The starting design is a nanobody against a DUF4258 domain-containing protein from an unclassified Candidatus Bathyarchaeota archaeon. All structures and binding outcomes described here are computed, not measured. Residues are numbered sequentially along each chain, without an antibody numbering scheme.

Target sequence: MKPVFYSKTARGHIVFYGFPIEVLEDSIGTEKWIKIKENTYKIEFLRGGAVFTVKFAEYPDYIFVISLHKTTSKKKIKELRRRLMEGRGENCG

Starting design: QVQLQESGGGLVQAGGSLRLSCTTSGLTLDDYALSWFRQAPGEEREFVGAIIWIIGRTDYADSVKGRFTISRDNAKNTFYLQMNSLKTEDTAVYYCAADDEHTIYDPESYQYWGQGTQVTVSS

Folding the sequences together gives this model.
């Protein structure tokens, strides 16, 4: 895994949500990257009844986390669960 | 109000050096990538290099790597492009720009731009 650095905004969000850095970095390493633009991506995952979105840029020698966002939107949760089930087609649990 | 202003452009002989400055106001720079782009007549804007302000890391286009260096002065909200070993191919209008989306290679992602400064490298 490339070293991970954080924007000022992302650092503030991590503190505000009390989000463990180790979990955030592990999620970048394990979740599927959804491309936004040329070198920027997001990951989305469920944790503690919420959907978290991490937006980050990939550089040759490191990853730069731009923002962390939390939503408890039932619509977003439902859509993410559907997407995860599609990615696990042989295992519907 | 956000403003970016380049300075330091001019005429220089091939093999020479020139230092450009970009002074910024109205931005919280710790959220931004600050970049230099250049544009020769009839061409699209080309990425030259960038600095990620909060961490101080830089990246450069292959065509300038080893010859150009970006640095910053936090106290002055200013960053610089030191251009060494200049070639006639480096002749262009140089722009500084700021982007908080961190898609640093794509000029269309940049929200704020300076007016440009001409650099002319003569043989």
């Amino acid at each position: 895994m490339k070293p991970v650095f954080y924007s000022k905004t992302a650092r503030g969000h991590i503190v505000f949500y009390g989000f463990p850095i180790e979990v955030l970095e592990d999620s970048i390493g394990t979740e599927k990257w959804i491309k936004i633009k040329e070198n920027t991506y997001k990951i989305e995952f469920l944790r503690g009844g919420a959907v978290f979105t991490v937006k980050f840029a990939e550089y040759p020698d490191y990853i730069f986390v731009i923002s962390l966002h939390k939503t408890t939107s039932k619509k977003k949760i439902k859509e993410l669960r559907r997407r995860l089930m599609e990615g696990r087609g042989e295992n519907c649990g | 109000q956000v403003q970016l202003q380049e300075s330091g452009g001019g005429l220089v002989q091939a093999g020479g050096s020139l230092r450009l400055s970009c002074t910024t106001s109205g931005l919280t720079l710790d959220d931004y990538a600050l970049s230099w782009f250049r544009q020769a007549p009839g061409e699209e804007r080309e990425f030259v290099g960038a600095i990620i302000w909060i961490i101080g890391r830089t990246d450069y286009a292959d065509s300038v790597k080893g010859r150009f260096t970006i640095s910053r002065d936090n106290a002055k909200n200013t960053f610089y492009l030191q251009m060494n070993s200049l070639k006639t191919e480096d002749t262009a209008v140089y722009y500084c720009a700021a982007d908080d989306e961190h898609t640093i290679y794509d000029p269309e992602s940049y929200q704020y731009w300076g007016q440009g400064t001409q650099v002319t490298v003569s043989s």

The nanobody sits mainly against the target's strands. In CDR1, Asp30 touches the target's helical Lys8 and Asp31 hydrogen-bonds to Thr9. CDR2 covers an aromatic patch formed by the target's Phe5, Tyr59, Tyr62 and Phe64. CDR3 meets the edge of that patch, along with the target's Ile66 and the turn from Lys37 to Thr40. Every replacement below is in the nanobody, and the contact partners named are the target's. Each mutant is built on and compared with the running best, initially the starting design.

The first mutant changes Asp30 to Glu and Ile55 to Gly. Asp30 touches the target's Lys8, and Ile55 lies against Phe5, Tyr62 and Phe64. The mutant's predicted affinity decreases, and it cannot be placed reliably on the target. Glycine leaves no side chain to cover the aromatic rings, a plausible cost, although Glu30 may also contribute.

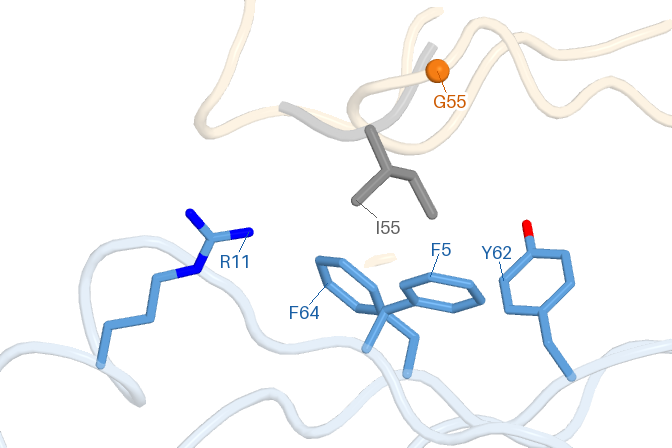
Ile55 to Gly is overlaid on the earlier pose near Phe5, Tyr62 and Phe64, with the old side chain gray, the new residue orange and the target's residues blue. Only one of the repeated predictions is pictured each time, with dashes for its possible hydrogen bonds; only those that persist from model to model count as bonds in the text.

Ile55 to Met alters the same aromatic contact on its own. With methionine in the binder, predicted affinity falls, and the binding position becomes uncertain. Methionine is hydrophobic but flexible and unbranched, which suggests that the site depends on isoleucine's shape as well as its nonpolar character.

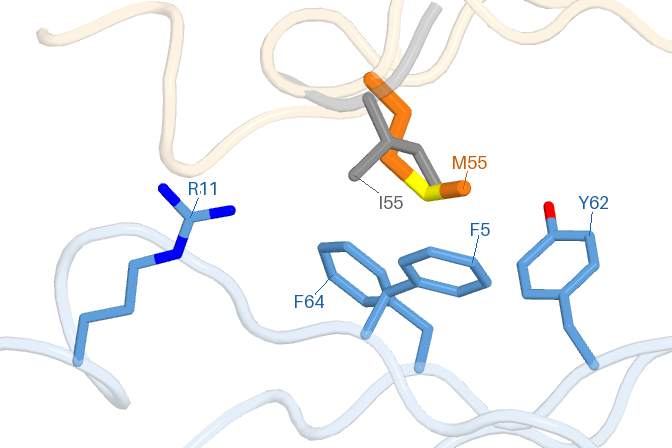
Ile55 to Met is shown with the target's Phe5, Arg11, Tyr62 and Phe64.

The next mutant combines Ile52 to Arg, Glu101 to Asp, His102 to Phe and Ser109 to Gly. Ile52 contacts the target's Tyr59 and Phe64, while His102 rests on Phe64 and Ile66 and hydrogen-bonds through its backbone to Asn39. Glu101 only grazes Thr40 and Ile66, as Ser109 does Lys37. Modelled binding goes down, with no dependable pose. Burying a charged arginine in the aromatic patch may be costly, but the effects cannot be separated.

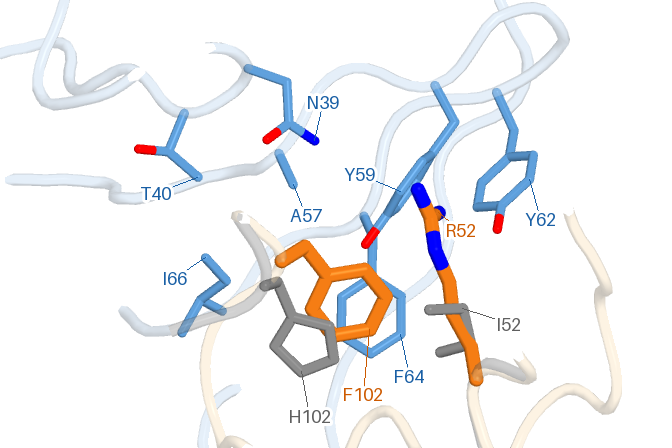
His102 to Phe and Ile52 to Arg are overlaid on the earlier pose near Asn39, Tyr59, Phe64 and Ile66.

Thr103 to Ile replaces a CDR3 residue lying against the target's Lys37 and Thr40. This mutant's predicted affinity is roughly maintained, and the running best is unchanged. Ile103 keeps those contacts and reaches Glu38, but the binder's Asp106 now sits close to that same acidic residue. Repulsion may offset the extra packing.

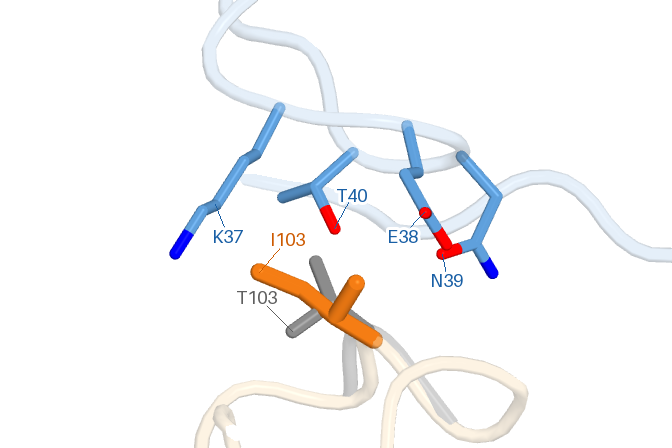
Thr103 to Ile is shown with the target's Lys37, Glu38, Asn39 and Thr40.

His102 to Tyr is paired with Asp106 to His. His102 sits on the target's Phe64 and Ile66, and Asp106 makes only marginal contact with Glu38. When both go into the binder, predicted affinity rises, and this mutant becomes the running best. Tyr102 keeps the packing, and its backbone now hydrogen-bonds to Tyr59 as well as Asn39. His106 touches and hydrogen-bonds to Glu38, putting a compatible partner where an acid faced an acid. The binder's Tyr105 also settles against Tyr59. Either replacement could drive the gain, which comes even though Asp30 loosens from Lys8 and Asp31 loses its bonds to Thr9.

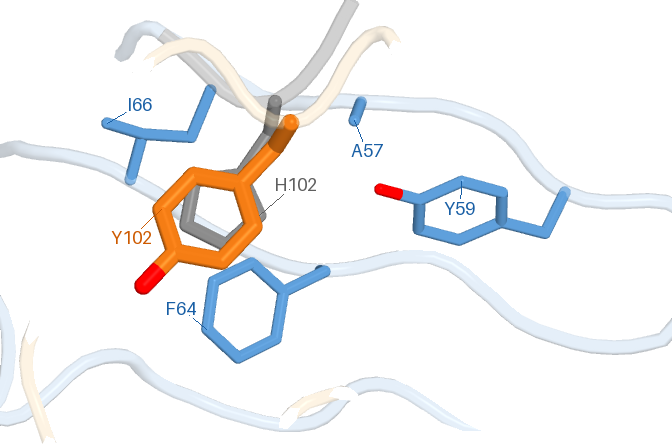
His102 to Tyr is shown with the target's Ala57, Tyr59, Phe64 and Ile66.

Ile52 to Leu and Arg57 to Tyr both lie in CDR2, where Ile52 touches the target's Tyr59 and Phe64 and Arg57 lies along Phe5 and Tyr62. Computed binding goes down sharply, and no reliable complex emerges. Tyrosine is the greater chemical change, exchanging a flexible cation for a rigid ring, but this pair does not isolate it.

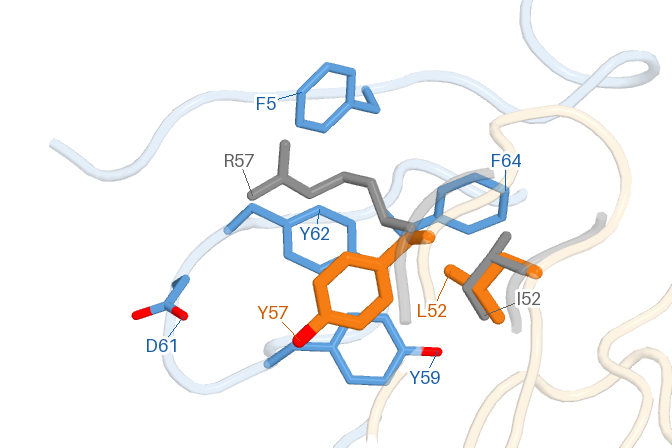
Ile52 to Leu and Arg57 to Tyr are shown with the target's Phe5, Tyr59, Tyr62 and Phe64.

Another mutant carries Asp30 to Glu, Asp31 to Asn, Tyr102 to Ile and Tyr105 to Lys. The aspartates now only brush the target's Lys8, whereas Tyr102 covers Phe64 and Ile66 and Tyr105 meets Tyr59. Its predicted affinity decreases greatly, and its placement is uncertain. Removing the CDR3 rings from the hydrophobic surface seems a likelier cause than the peripheral CDR1 changes.

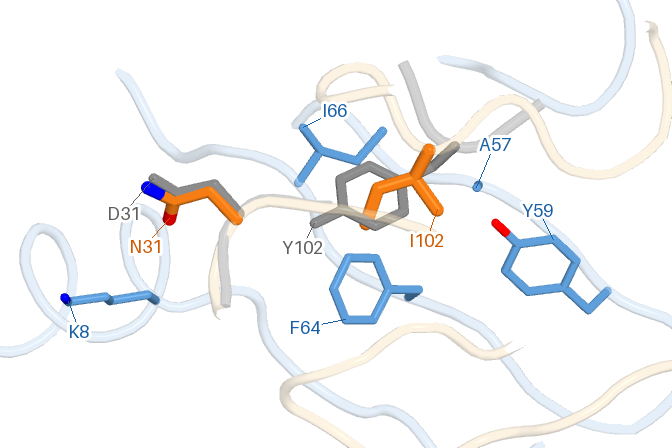
Tyr102 to Ile and Asp31 to Asn are overlaid on the earlier pose near Lys8, Tyr59, Phe64 and Ile66.

Arg57 to Lys changes only the residue lying along the target's Phe5 and Tyr62. With lysine in place, predicted affinity holds about level, and the running best stays. Lys57 touches the same rings, and the binder's Ile52 gains contact with Tyr62. Arginine's guanidinium group appears dispensable when another long, positive side chain takes its place.

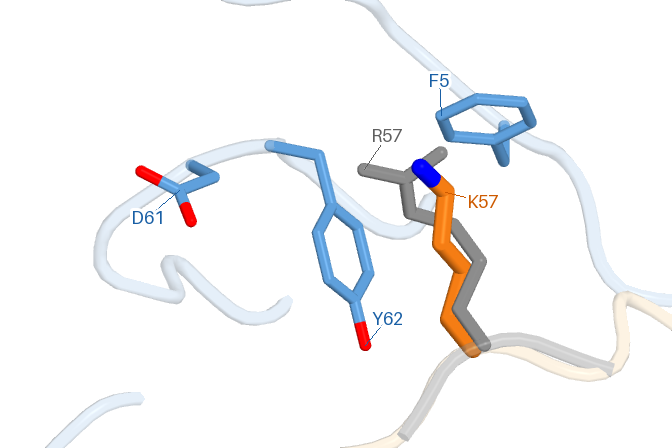
Arg57 to Lys is shown with the target's Phe5, Asp61 and Tyr62.

Arg57 to Val puts a short, branched side chain at that same contact with Phe5 and Tyr62. Modelled binding drops steeply. Val57 still touches both rings and Ile52 again reaches Tyr62, so the contacts do not explain the difference from lysine. Length or positive charge may matter, since cations interact favorably with aromatic faces.

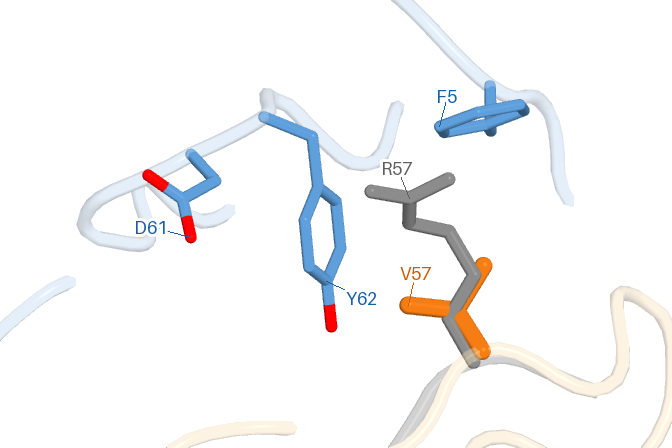
Arg57 to Val is shown with the target's Phe5, Asp61 and Tyr62.

The next mutant combines Ile52 to Leu, Arg57 to Lys, Thr103 to Ile and Tyr105 to Trp. In the running best, Ile52 touches the target's Tyr59 and Phe64, Arg57 touches Phe5 and Tyr62, Thr103 touches Lys37, and Tyr105 touches Tyr59. The mutant's predicted affinity increases, making it the running best. Leu52 adds Tyr62, Lys57 keeps its partners, Ile103 extends to Glu38 and Thr40, and the larger Trp105 ring spans Asn39 and Tyr59. Broader packing probably helps, though no single replacement can be credited. Leucine's acceptance here also points toward Tyr57 as the liability in the earlier CDR2 pair.

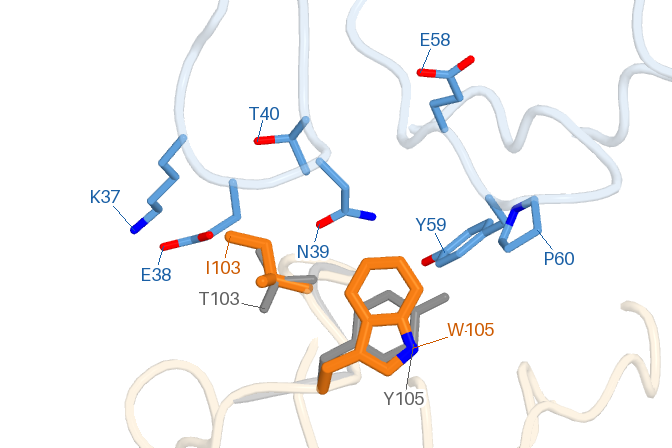
Thr103 to Ile and Tyr105 to Trp are shown with the target's Lys37, Glu38, Asn39, Thr40 and Tyr59.

Ile55 to Leu and Lys57 to Asp alter residues that share the target's Phe5 and Tyr62, with Ile55 also touching Phe64. When these enter the binder, predicted affinity falls sharply and the pose is unresolved. Leucine shifts the branch point at an apparently shape-sensitive site, while aspartate shortens position 57 and reverses its charge. Either could be responsible.

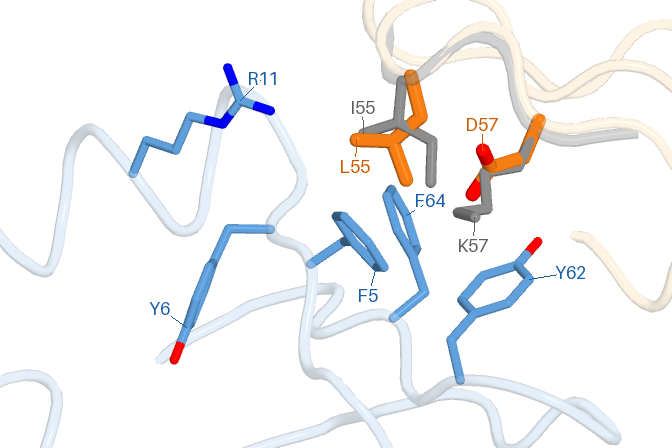
Ile55 to Leu and Lys57 to Asp are overlaid on the earlier pose near Phe5, Tyr62 and Phe64.

Tyr102 to Trp enlarges the ring resting on the target's Phe64 and Ile66, at a residue whose backbone bonds to Asn39 and Tyr59. Computed binding goes far down, with no trustworthy placement. The space accommodates histidine and tyrosine, so the fused rings of tryptophan may be too wide and could disturb those backbone bonds.

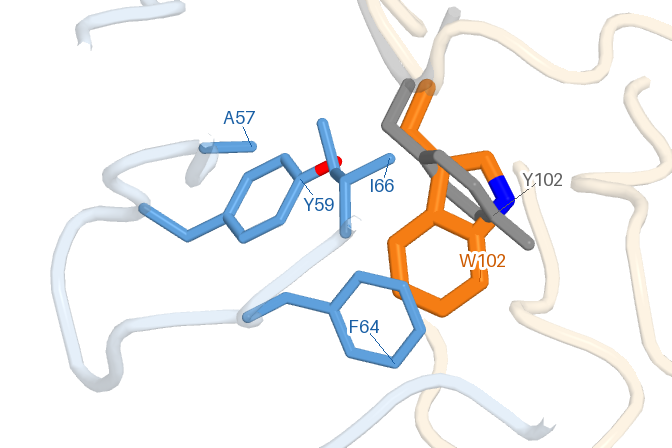
Tyr102 to Trp is overlaid on the earlier pose near Ala57, Tyr59, Phe64 and Ile66.

Lys57 to Arg is combined with Ile103 to Glu. Lys57 lies along the target's Phe5 and Tyr62, and Ile103 against Lys37, Glu38 and Thr40. This mutant's predicted affinity decreases. Arg57 keeps the same partners, and the binder's Trp105 reaches Pro60. Glu103 hydrogen-bonds to the backbone of Glu38, Asn39 and Thr40 and to the Thr40 side chain, but His106 loses its bond to Glu38. Because arginine and lysine performed alike earlier, glutamate is the likelier cause. Its new bonds may not repay the cost of shedding water and placing a negative charge beside Glu38.

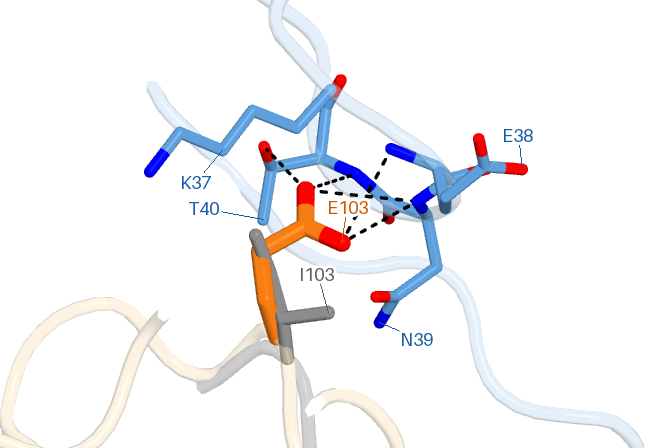
Ile103 to Glu is shown with the target's Lys37, Glu38, Asn39 and Thr40.

Ile103 to Gly removes the side chain that meets the target's Lys37, Glu38 and Thr40. With glycine in the binder, predicted affinity falls a long way. Only a faint contact with Asn39 remains at this position. Lost packing and a more flexible CDR3 are both plausible reasons.

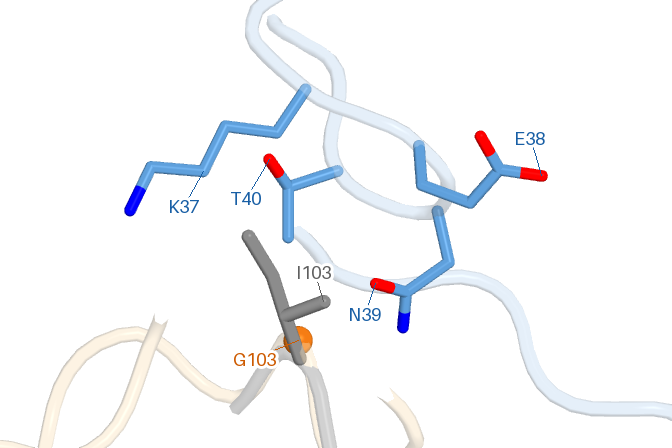
Ile103 to Gly is shown with the target's Lys37, Glu38, Asn39 and Thr40.

Ile103 to Pro places a cyclic residue against the same turn of the target. Modelled binding goes down markedly, and the nanobody has no well-defined position. Proline restricts the backbone and lacks an amide hydrogen, so it may distort the loop next to Tyr102.

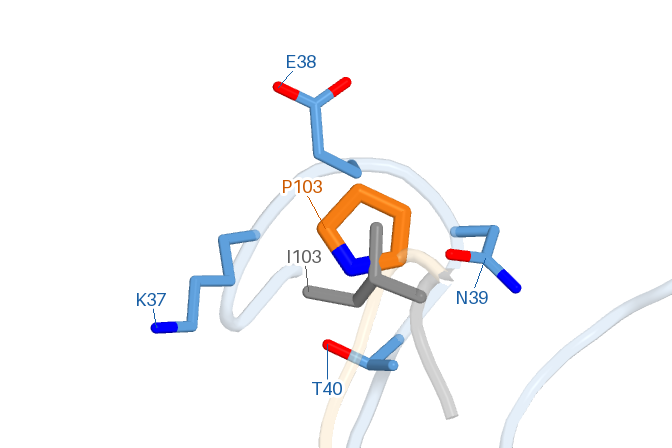
Ile103 to Pro is overlaid on the earlier pose near Lys37, Glu38, Asn39 and Thr40.

Ile54 to Tyr changes a CDR2 residue touching the target's Lys8, Arg11 and Phe64. The mutant's predicted affinity increases, and it becomes the running best. Tyr54 gives up Phe64 and lies against Ser7, Lys8 and Arg11, while the binder's Asp30 returns to Lys8 and forms a salt bridge. A polar aromatic ring probably suits this basic patch better than isoleucine does, and it may help position Lys8 for Asp30.

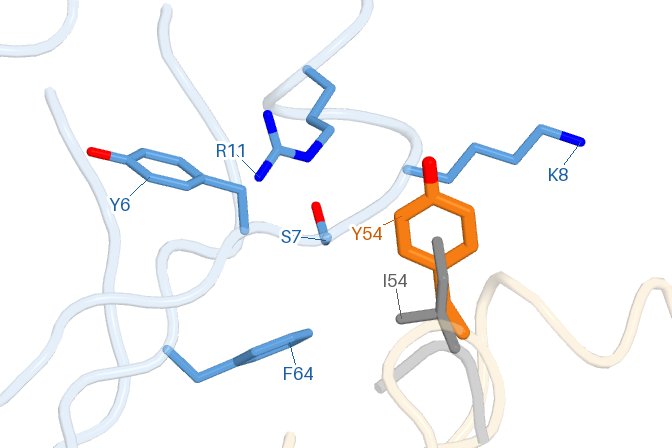
Ile54 to Tyr is shown with the target's Ser7, Lys8, Arg11 and Phe64.

A further mutant carries Tyr54 to Phe, Glu101 to Gln, Ile103 to Pro and His106 to Asn. Tyr54 contacts the target's Ser7, Lys8 and Arg11, Glu101 now forms a salt bridge with Lys37, Ile103 touches Lys37 and Glu38, and His106 hydrogen-bonds to Glu38. With all four replacements, predicted affinity falls steeply and no credible pose results. Pro103 was already damaging alone, so the result says little about the lost hydroxyl, the neutralized charge or the asparagine.

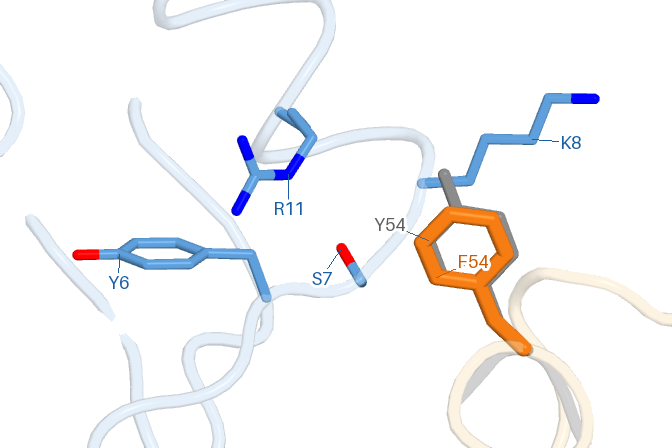
Tyr54 to Phe is shown with the target's Tyr6, Ser7, Lys8 and Arg11.

The best design overall is the Tyr54 mutant, which carries Ile52 to Leu, Ile54 to Tyr, Arg57 to Lys, His102 to Tyr, Thr103 to Ile, Tyr105 to Trp and Asp106 to His. It is predicted to bind far better than the starting design, and its interface is modelled with confidence.

Final design: QVQLQESGGGLVQAGGSLRLSCTTSGLTLDDYALSWFRQAPGEEREFVGAILWYIGKTDYADSVKGRFTISRDNAKNTFYLQMNSLKTEDTAVYYCAADDEYIIWHPESYQYWGQGTQVTVSS

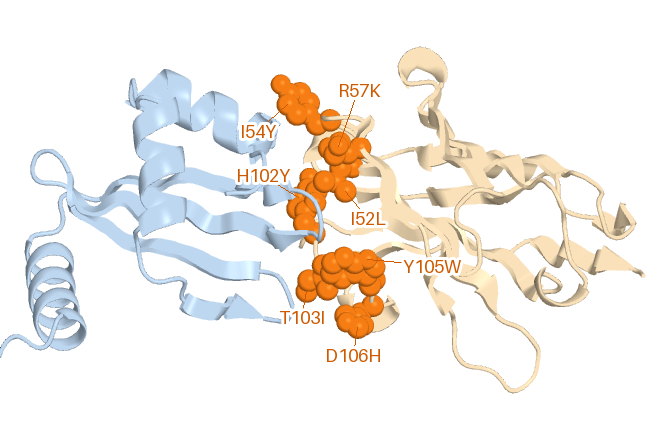
The final complex is shown with the target pale blue, the nanobody pale orange and the side chains that differ from the start as orange spheres.

The predictions favor closely fitted hydrophobic cover over the target's Phe5, Tyr59, Tyr62, Phe64 and Ile66. The binder supplies it with leucine or isoleucine at 52, isoleucine at 55 and 104, tyrosine at 102 and a large aromatic residue at 105, with lysine or arginine at 57 lying along Phe5 and Tyr62. At the target's helix, they favor Tyr54 against Lys8 and Arg11, with Asp30 paired to Lys8. At the target's turn, the preferred arrangement has Glu101 opposite Lys37, a branched isoleucine or threonine at 103, and histidine rather than an acid at 106 facing Glu38.

Taken singly, the predictions disfavor methionine at 55, valine at 57, tryptophan at 102, and glycine or proline at 103. Combined replacements also caution, less firmly, against a charge at 52, glycine or leucine at 55, tyrosine or aspartate at 57, loss of the rings at 102 and 105, and glutamate at 103, despite the hydrogen bonds it adds.